# Side-chain swaps in a minibinder against a bacterial Sel1 repeat family protein

The target, a bacterial Sel1 repeat family protein: MNQMHAHLLAESELKVETVKIQQQAYLGDADAQYKLADIFQKGQDVSRNTTHAFYWYQRAAKQGNLAAQFNVWYAYLTGEGTQADEQLAKKWYARATLKNSSSSKSIITQLIETTIH

The starting minibinder: MSKKKKKDKKRSQKIIARYKPEAEEITDELLDEMGGDGSDEAMFELAYETNKRIGRRLHKDGEEVLPLELLLFIFDVIIERLRLRQ

The predicted pose of the binder on its target:
Amino acid sequence: MNQMHAHLLAESELKVETVKIQQQAYLGDADAQYKLADIFQKGQDVSRNTTHAFYWYQRAAKQGNLAAQFNVWYAYLTGEGTQADEQLAKKWYARATLKNSSSSKSIITQLIETTIH
Amino acid sequence: MSKKKKKDKKRSQKIIARYKPEAEEITDELLDEMGGDGSDEAMFELAYETNKRIGRRLHKDGEEVLPLELLLFIFDVIIERLRLRQ
């Protein structure tokens, strides 16, 4: 059993909507991975499980899902679902907020430009 | 955005708004200590530290919020406080 399977639930325990999300998350869909993480984080349809939430946030975040990146930052900041780690928290905060070489302006720059005008 | 996402966003915004006075105080304190010229680097460090302190306060208080909404809120506070100093 791979590590990803260990963070899935048996389909017989789940509503149809959650089954679809879990299947798409397993197949690598970053938005589905973020949604699955959110389901575990809030305990909707399933028991709340912040360790499972963190696992799926990480997978989505590594694929560039922005909301997931902020959740990974926050998890490392607070120690929820993982061991708190300020160095990793700052790393993920930076990835989520600073311009990278392949994409648009940083969130900071975008907010400044929107607000000044 | 789905109806669920809109609800989560509004709920987060309402919760976070209760922390505005504390965020303003922290921002002003950090601006006094660090300075700020509006550069991306200065804004990053100021925003990181303010988000850290408010985020830990929210967690200690047992409040669950969308972290993106916290980040956006804190940037707005910082920009407002910078504008008031000019």

All structures and binding outcomes here come from computation, and none has been measured.

## N51M and D76L

Binder Asn51 rests against target Trp73, and binder Asp76 grazes target Thr115. What happens when both become hydrophobic?

Predicted affinity decreases, so the start remains the incumbent, the best design so far. Met51 adds target Tyr74 and Leu76 grazes target Ile112, but packing shifts elsewhere, which may outweigh these gains.

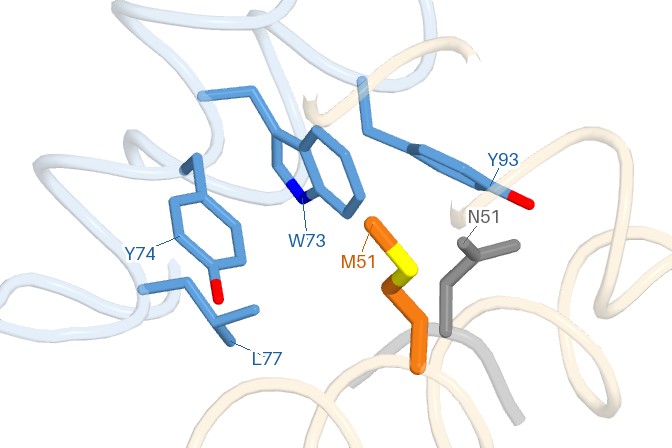
N51M, with the old side chain gray, the new one orange, and target Trp73, Tyr74, Leu77 and Tyr93 blue. Only one of the repeated predictions is pictured each time, with dashes for its possible hydrogen bonds; a bond that most other predictions lack is treated as absent in the text.

## H59I, P67Y and F75I

Binder His59 touches target Thr78 and Glu80, Pro67 nestles among target Phe70, Asn71, Trp73 and Tyr74, and Phe75 meets target Ile108 and Leu111. How does replacing all three fare?

Predicted binding is much weaker. Ile59 trades target Glu80 for Tyr74, Ile75 keeps its partners, and Tyr67 loses target Phe70 and Trp73. Compact proline may fit that aromatic patch better.

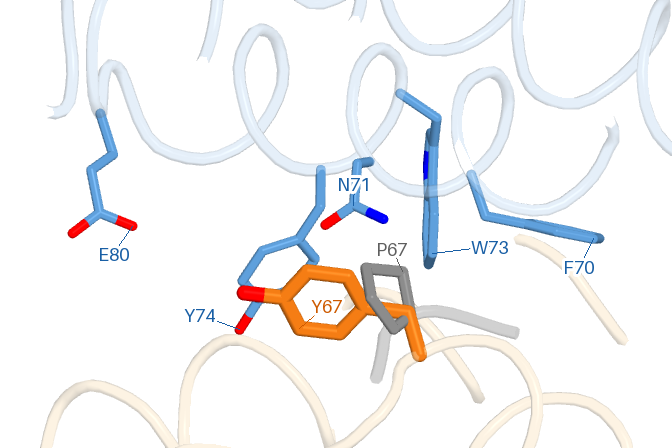
P67Y beside target Phe70, Asn71, Trp73 and Tyr74.

## G55L and L58M

The backbone of binder Gly55 hydrogen-bonds to target Tyr74, which binder Leu58 only brushes. What do leucine and methionine do here?

The pair is predicted to impair binding. Leu55 contacts target Trp73 and Tyr74 without the hydrogen bond, Met58 makes no lasting contact, and binder Pro67 loses Tyr74. Bulk at 55 may crowd the helices.

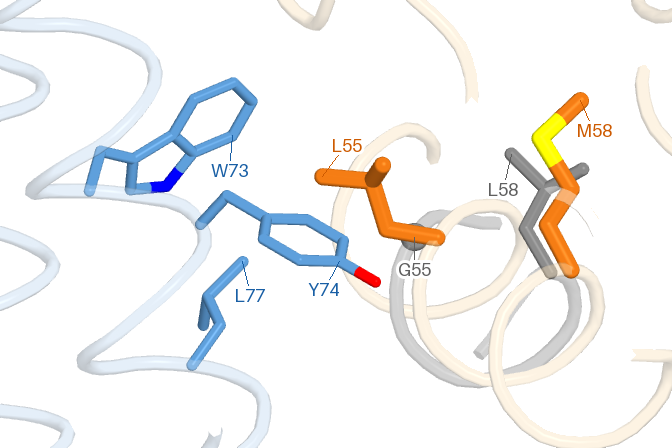
G55L and L58M near target Trp73, Tyr74 and Leu77.

## N51L and L68I

Binder Asn51 lies against target Trp73, and binder Leu68 against target Phe70. How does this variant compare?

Predicted affinity is essentially unchanged, and the incumbent stays. Ile68 keeps Phe70, while Leu51 gains target Tyr93 as binder Leu71 loses it, possibly an even trade.

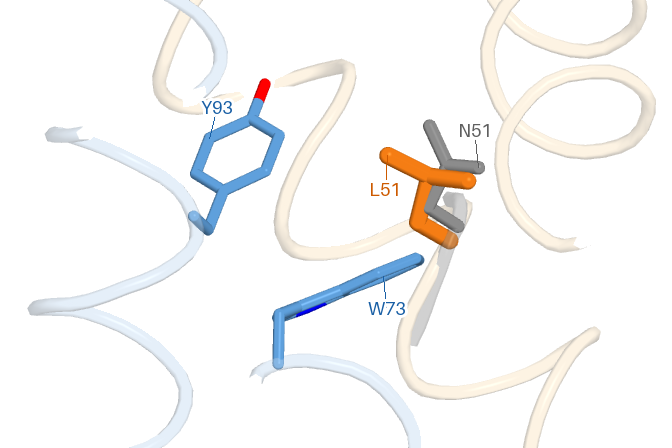
N51L with target Trp73 and Tyr93.

## N51M and H59Y

Binder Asn51 contacts target Trp73, and binder His59 contacts target Thr78 and Glu80. What comes of enlarging both?

The variant underperforms in silico. Both new residues keep the same partners, while target Ile112 and Thr115 lose some packing. Methionine at 51 has now appeared in two weaker variants, which makes it a suspect, though neither isolates it.

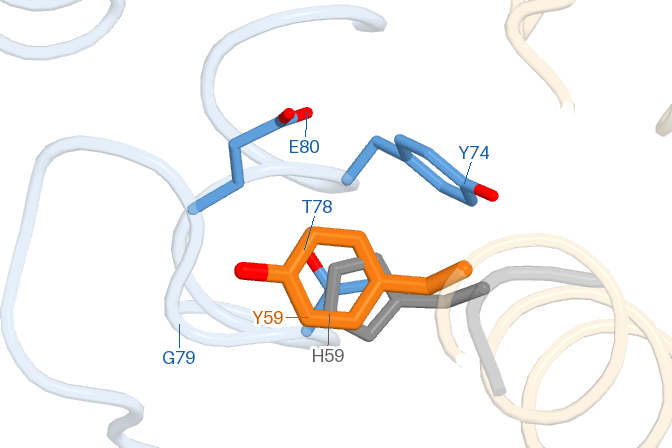
H59Y near target Tyr74, Thr78 and Glu80.

## A47L, R56Y and R81Q

Binder Ala47 just reaches target Tyr93, Arg56 touches target Leu77 and forms a salt bridge with target Glu86, and Arg81 has no stable target partner. What follows from swapping all three?

Predicted affinity increases greatly, and this variant becomes the incumbent. Leu47 packs against target Tyr93 and Ile108, Tyr56 keeps Leu77, and Gln81 stays unengaged. Leucine plausibly fills a hydrophobic gap left by alanine, although the swaps' contributions cannot be separated.

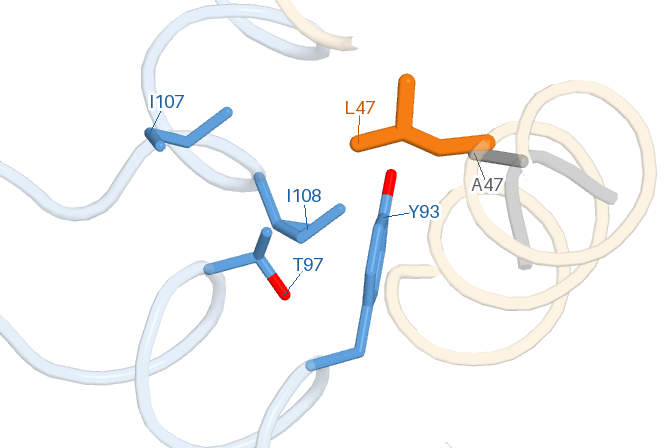
A47L among target Tyr93, Thr97, Ile107 and Ile108.

## K52V and R83H

In the new incumbent, Lys52 lies along target Leu77 and pairs with target Glu86, while Arg83 skims target Thr114. What if both basic residues are replaced?

Predicted binding is far weaker, and no reliable bound arrangement emerges. Losing Lys52's salt bridge and packing seems the likelier cause, since Arg83 touched so little.

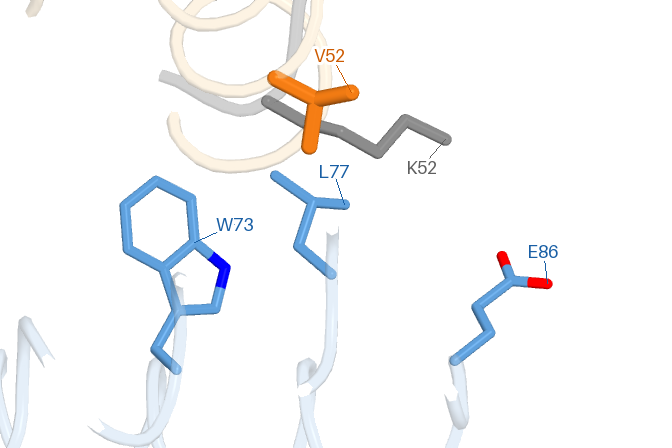
K52V near target Trp73, Leu77 and Glu86.

## E64R and I78L

Binder Glu64, in a loop, pairs with target Arg48 but sits near the like-charged target Glu80. Binder Ile78 touches target Leu111. How do a charge reversal and an isomer swap fare together?

They are expected to reduce affinity. Arg64 reaches target Gln41 but brings positive charge close to Arg48, and Leu78 loses steady contact. Either repulsion or lost packing could be responsible.

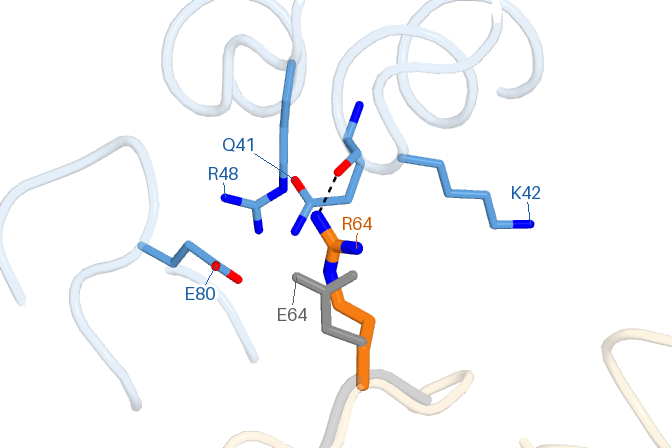
E64R with target Gln41, Arg48 and Glu80.

## Y48A and L71N

Binder Tyr48 contacts target Trp73, Lys90 and Tyr93, and binder Leu71 contacts target Phe70, Tyr93 and Ile107. What happens when one shrinks and the other turns polar?

Predicted affinity decreases sharply, leaving the binder's placement uncertain. Alanine cannot cover the ring's surface and asparagine is costly to bury, so both may undermine the packing around Tyr93.

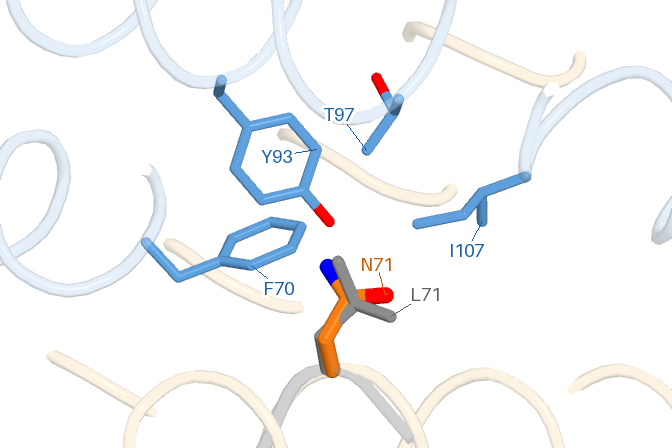
L71N, laid onto the earlier design's pose, near target Phe70, Tyr93 and Ile107.

## K4I and F44Y

Binder Lys4 hydrogen-bonds to target Gln44, and binder Phe44 sits among target Lys90, Tyr93, Ala94, Leu98 and Ile108. What results from removing the charge and adding a hydroxyl?

The variant underperforms badly in silico. Ile4 has no lasting partner, and Tyr44 loses Lys90 and Leu98. The largely nonpolar pocket may disfavor a hydroxyl, though the missing hydrogen bond could also matter.

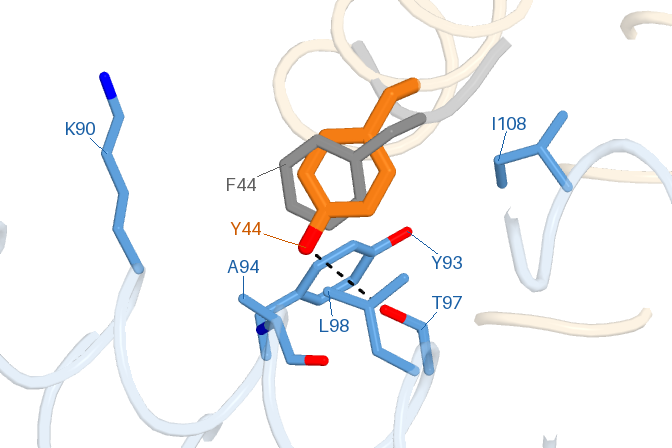
F44Y among target Lys90, Tyr93, Ala94, Leu98 and Ile108.

## L47V, K52Y and Y56N

Binder Leu47 meets target Tyr93 and Ile108. Binder Lys52 and Tyr56 share target Leu77, and the lysine also pairs with target Glu86. How does this triple swap do?

It is predicted to impair binding severely, and gives no dependable complex to inspect. Shorter side chains at 47 and 56 and the lost charge at 52 could all contribute.

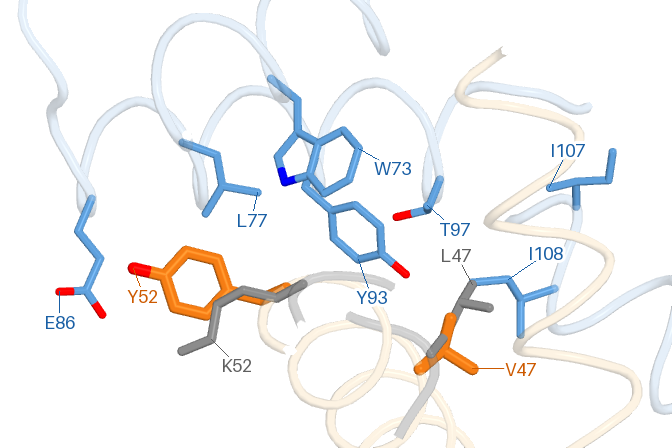
L47V and K52Y with target Leu77, Glu86, Tyr93 and Ile108.

## D8E, E45W and K52H

Binder Asp8, Glu45 and Lys52 form salt bridges with target Lys42, Lys90 and Glu86, respectively. What is the effect of changing them together?

Predicted binding is much weaker, with no trustworthy pose. D8E preserves its charge, so the other swaps are likelier culprits. Every variant lacking Lys52 has fared this way, though always with other swaps present.

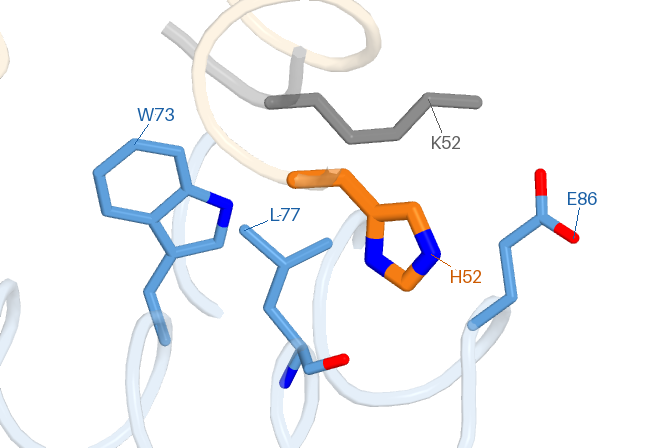
K52H beside target Trp73, Leu77 and Glu86.

## L47I

Binder Leu47 rests on target Tyr93 and Ile108. Does moving its branch point matter?

Predicted affinity decreases steeply. Ile47 keeps Ile108 but loses Tyr93, and binder Phe44 loses target Lys90 and Ile108. The two residues are the same size, which points to shape: branching next to the backbone probably fits poorly here.

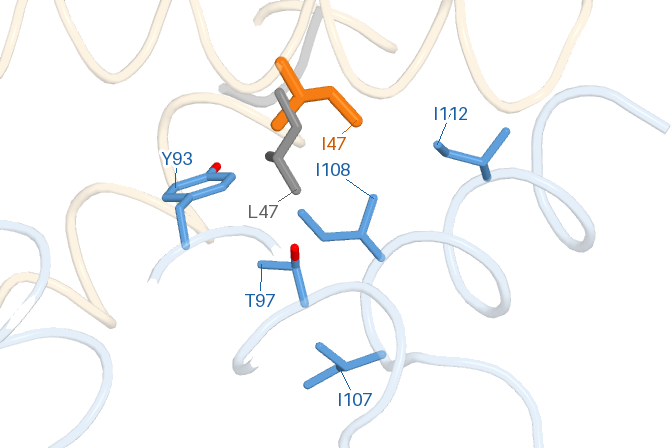
L47I near target Tyr93, Ile108 and Ile112.

## N51S

In the incumbent, Asn51 touches target Trp73 and Tyr93 and hydrogen-bonds to the latter. What does a smaller polar residue do?

The swap is expected to enhance affinity, and it joins the incumbent. Ser51 keeps all these contacts, and the backbone of binder Leu47 gains a hydrogen bond to Tyr93. Serine may give that ring room to settle.

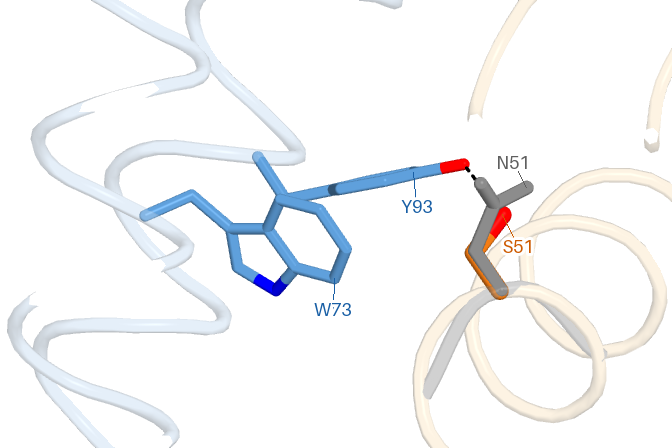
N51S with target Trp73 and Tyr93.

## G38M and D40A

Binder Gly38, in a loop, has no regular target contact, while binder Asp40 lies against target Ile112. What do two nonpolar replacements bring?

The variant outperforms in silico and becomes the incumbent. Met38 only brushes target Ile112 and Thr115, Ala40 grazes target Ile108 and Ile112, and binder Leu47 loses Ile108. These contacts do not explain the gain, though removing a charge beside a hydrophobic surface might help.

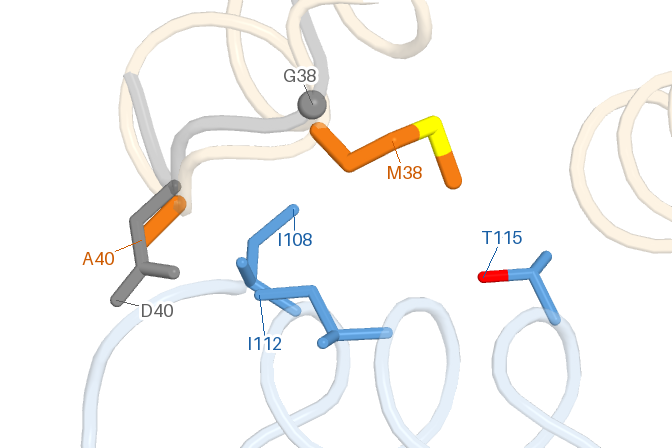
G38M and D40A near target Ile108, Ile112 and Thr115.

## E64Y

Binder Glu64 still pairs with target Arg48, close to target Glu80. How does a neutral aromatic residue compare?

Predicted binding is about the same, so glutamate stays. Tyr64 touches target Gln41 and hydrogen-bonds to target Asn71. These contacts and relief from repulsion may offset the lost salt bridge.

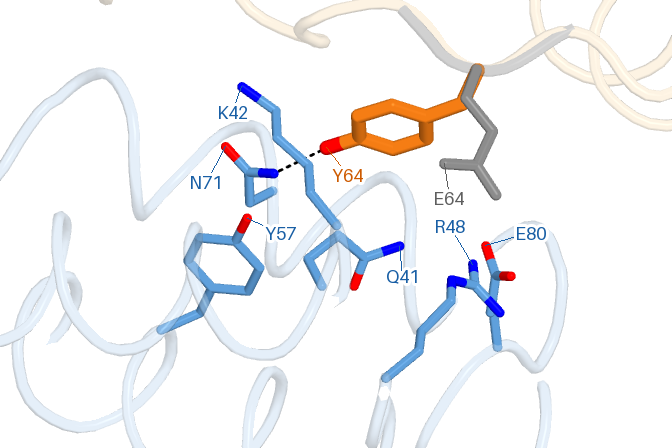
E64Y with target Gln41, Arg48, Asn71 and Glu80.

## F75L

Binder Phe75 now contacts target Ile107, Gln110 and Leu111. What happens without its ring?

Predicted affinity hardly moves, and the swap is not kept. Leu75 retains Ile107 and Leu111, suggesting that hydrophobic contact matters more here than aromaticity.

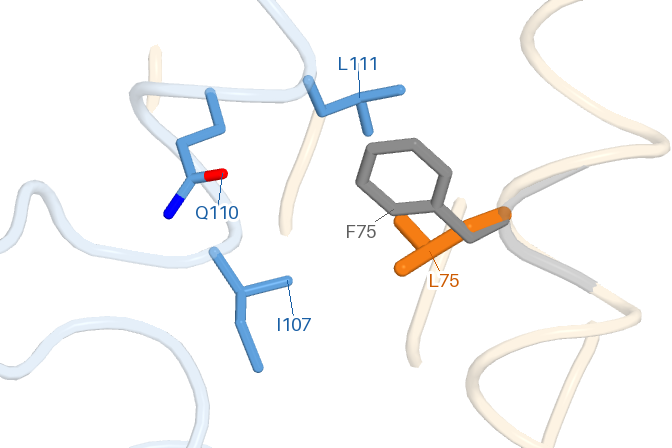
F75L beside target Ile107, Gln110 and Leu111.

## F44V

Binder Phe44 touches target Lys90, Tyr93, Ala94, Leu98 and Ile108. How does valine fare in its place?

Predicted binding is far weaker. Val44 reaches only Ile108, probably leaving much of the pocket empty.

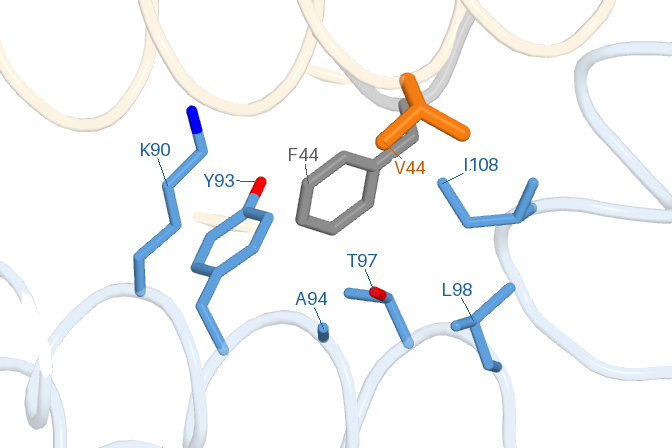
F44V among target Lys90, Tyr93, Ala94, Leu98 and Ile108.

## The final design: G38M, D40A, A47L, N51S, R56Y and R81Q

The last incumbent is the best overall, with a confidently modelled interface and much stronger predicted binding than the start.

Its sequence: MSKKKKKDKKRSQKIIARYKPEAEEITDELLDEMGGDMSAEAMFELLYETSKRIGYRLHKDGEEVLPLELLLFIFDVIIEQLRLRQ

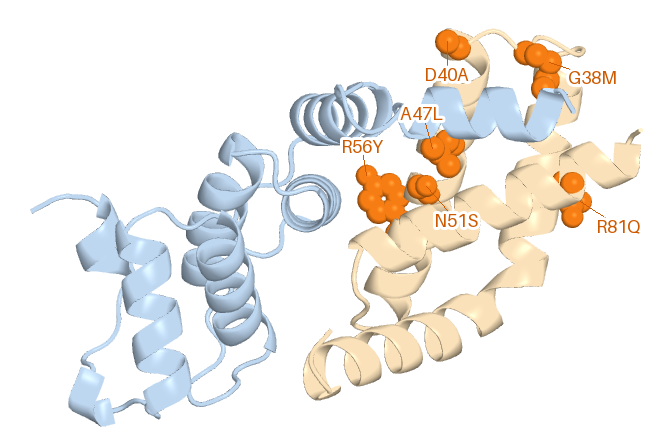
The final complex, with the target pale blue, the binder pale orange, and side chains that differ from the start as orange spheres.

The predictions favor closely fitted packing by the binder's second and third helices, especially around target Tyr93. Single swaps give the clearest preferences: phenylalanine over valine at binder position 44, leucine over isoleucine at 47, and small, polar serine over asparagine at 51.

Combined swaps suggest, less firmly, keeping binder Tyr48 and Leu71 for packing, compact Gly55 and Pro67 against the target's aromatic rings, and Lys52 opposite target Glu86. They also favor the nonpolar pair at binder positions 38 and 40. Position 75 accepts leucine and position 64 accepts tyrosine, with no predicted gain.

The predictions disfavor shrinking the central anchors, stripping the salt bridges from the second helix and, tentatively, placing positive charge beside target Arg48. Extra hydrophobic bulk appears useful only where its shape suits the available space.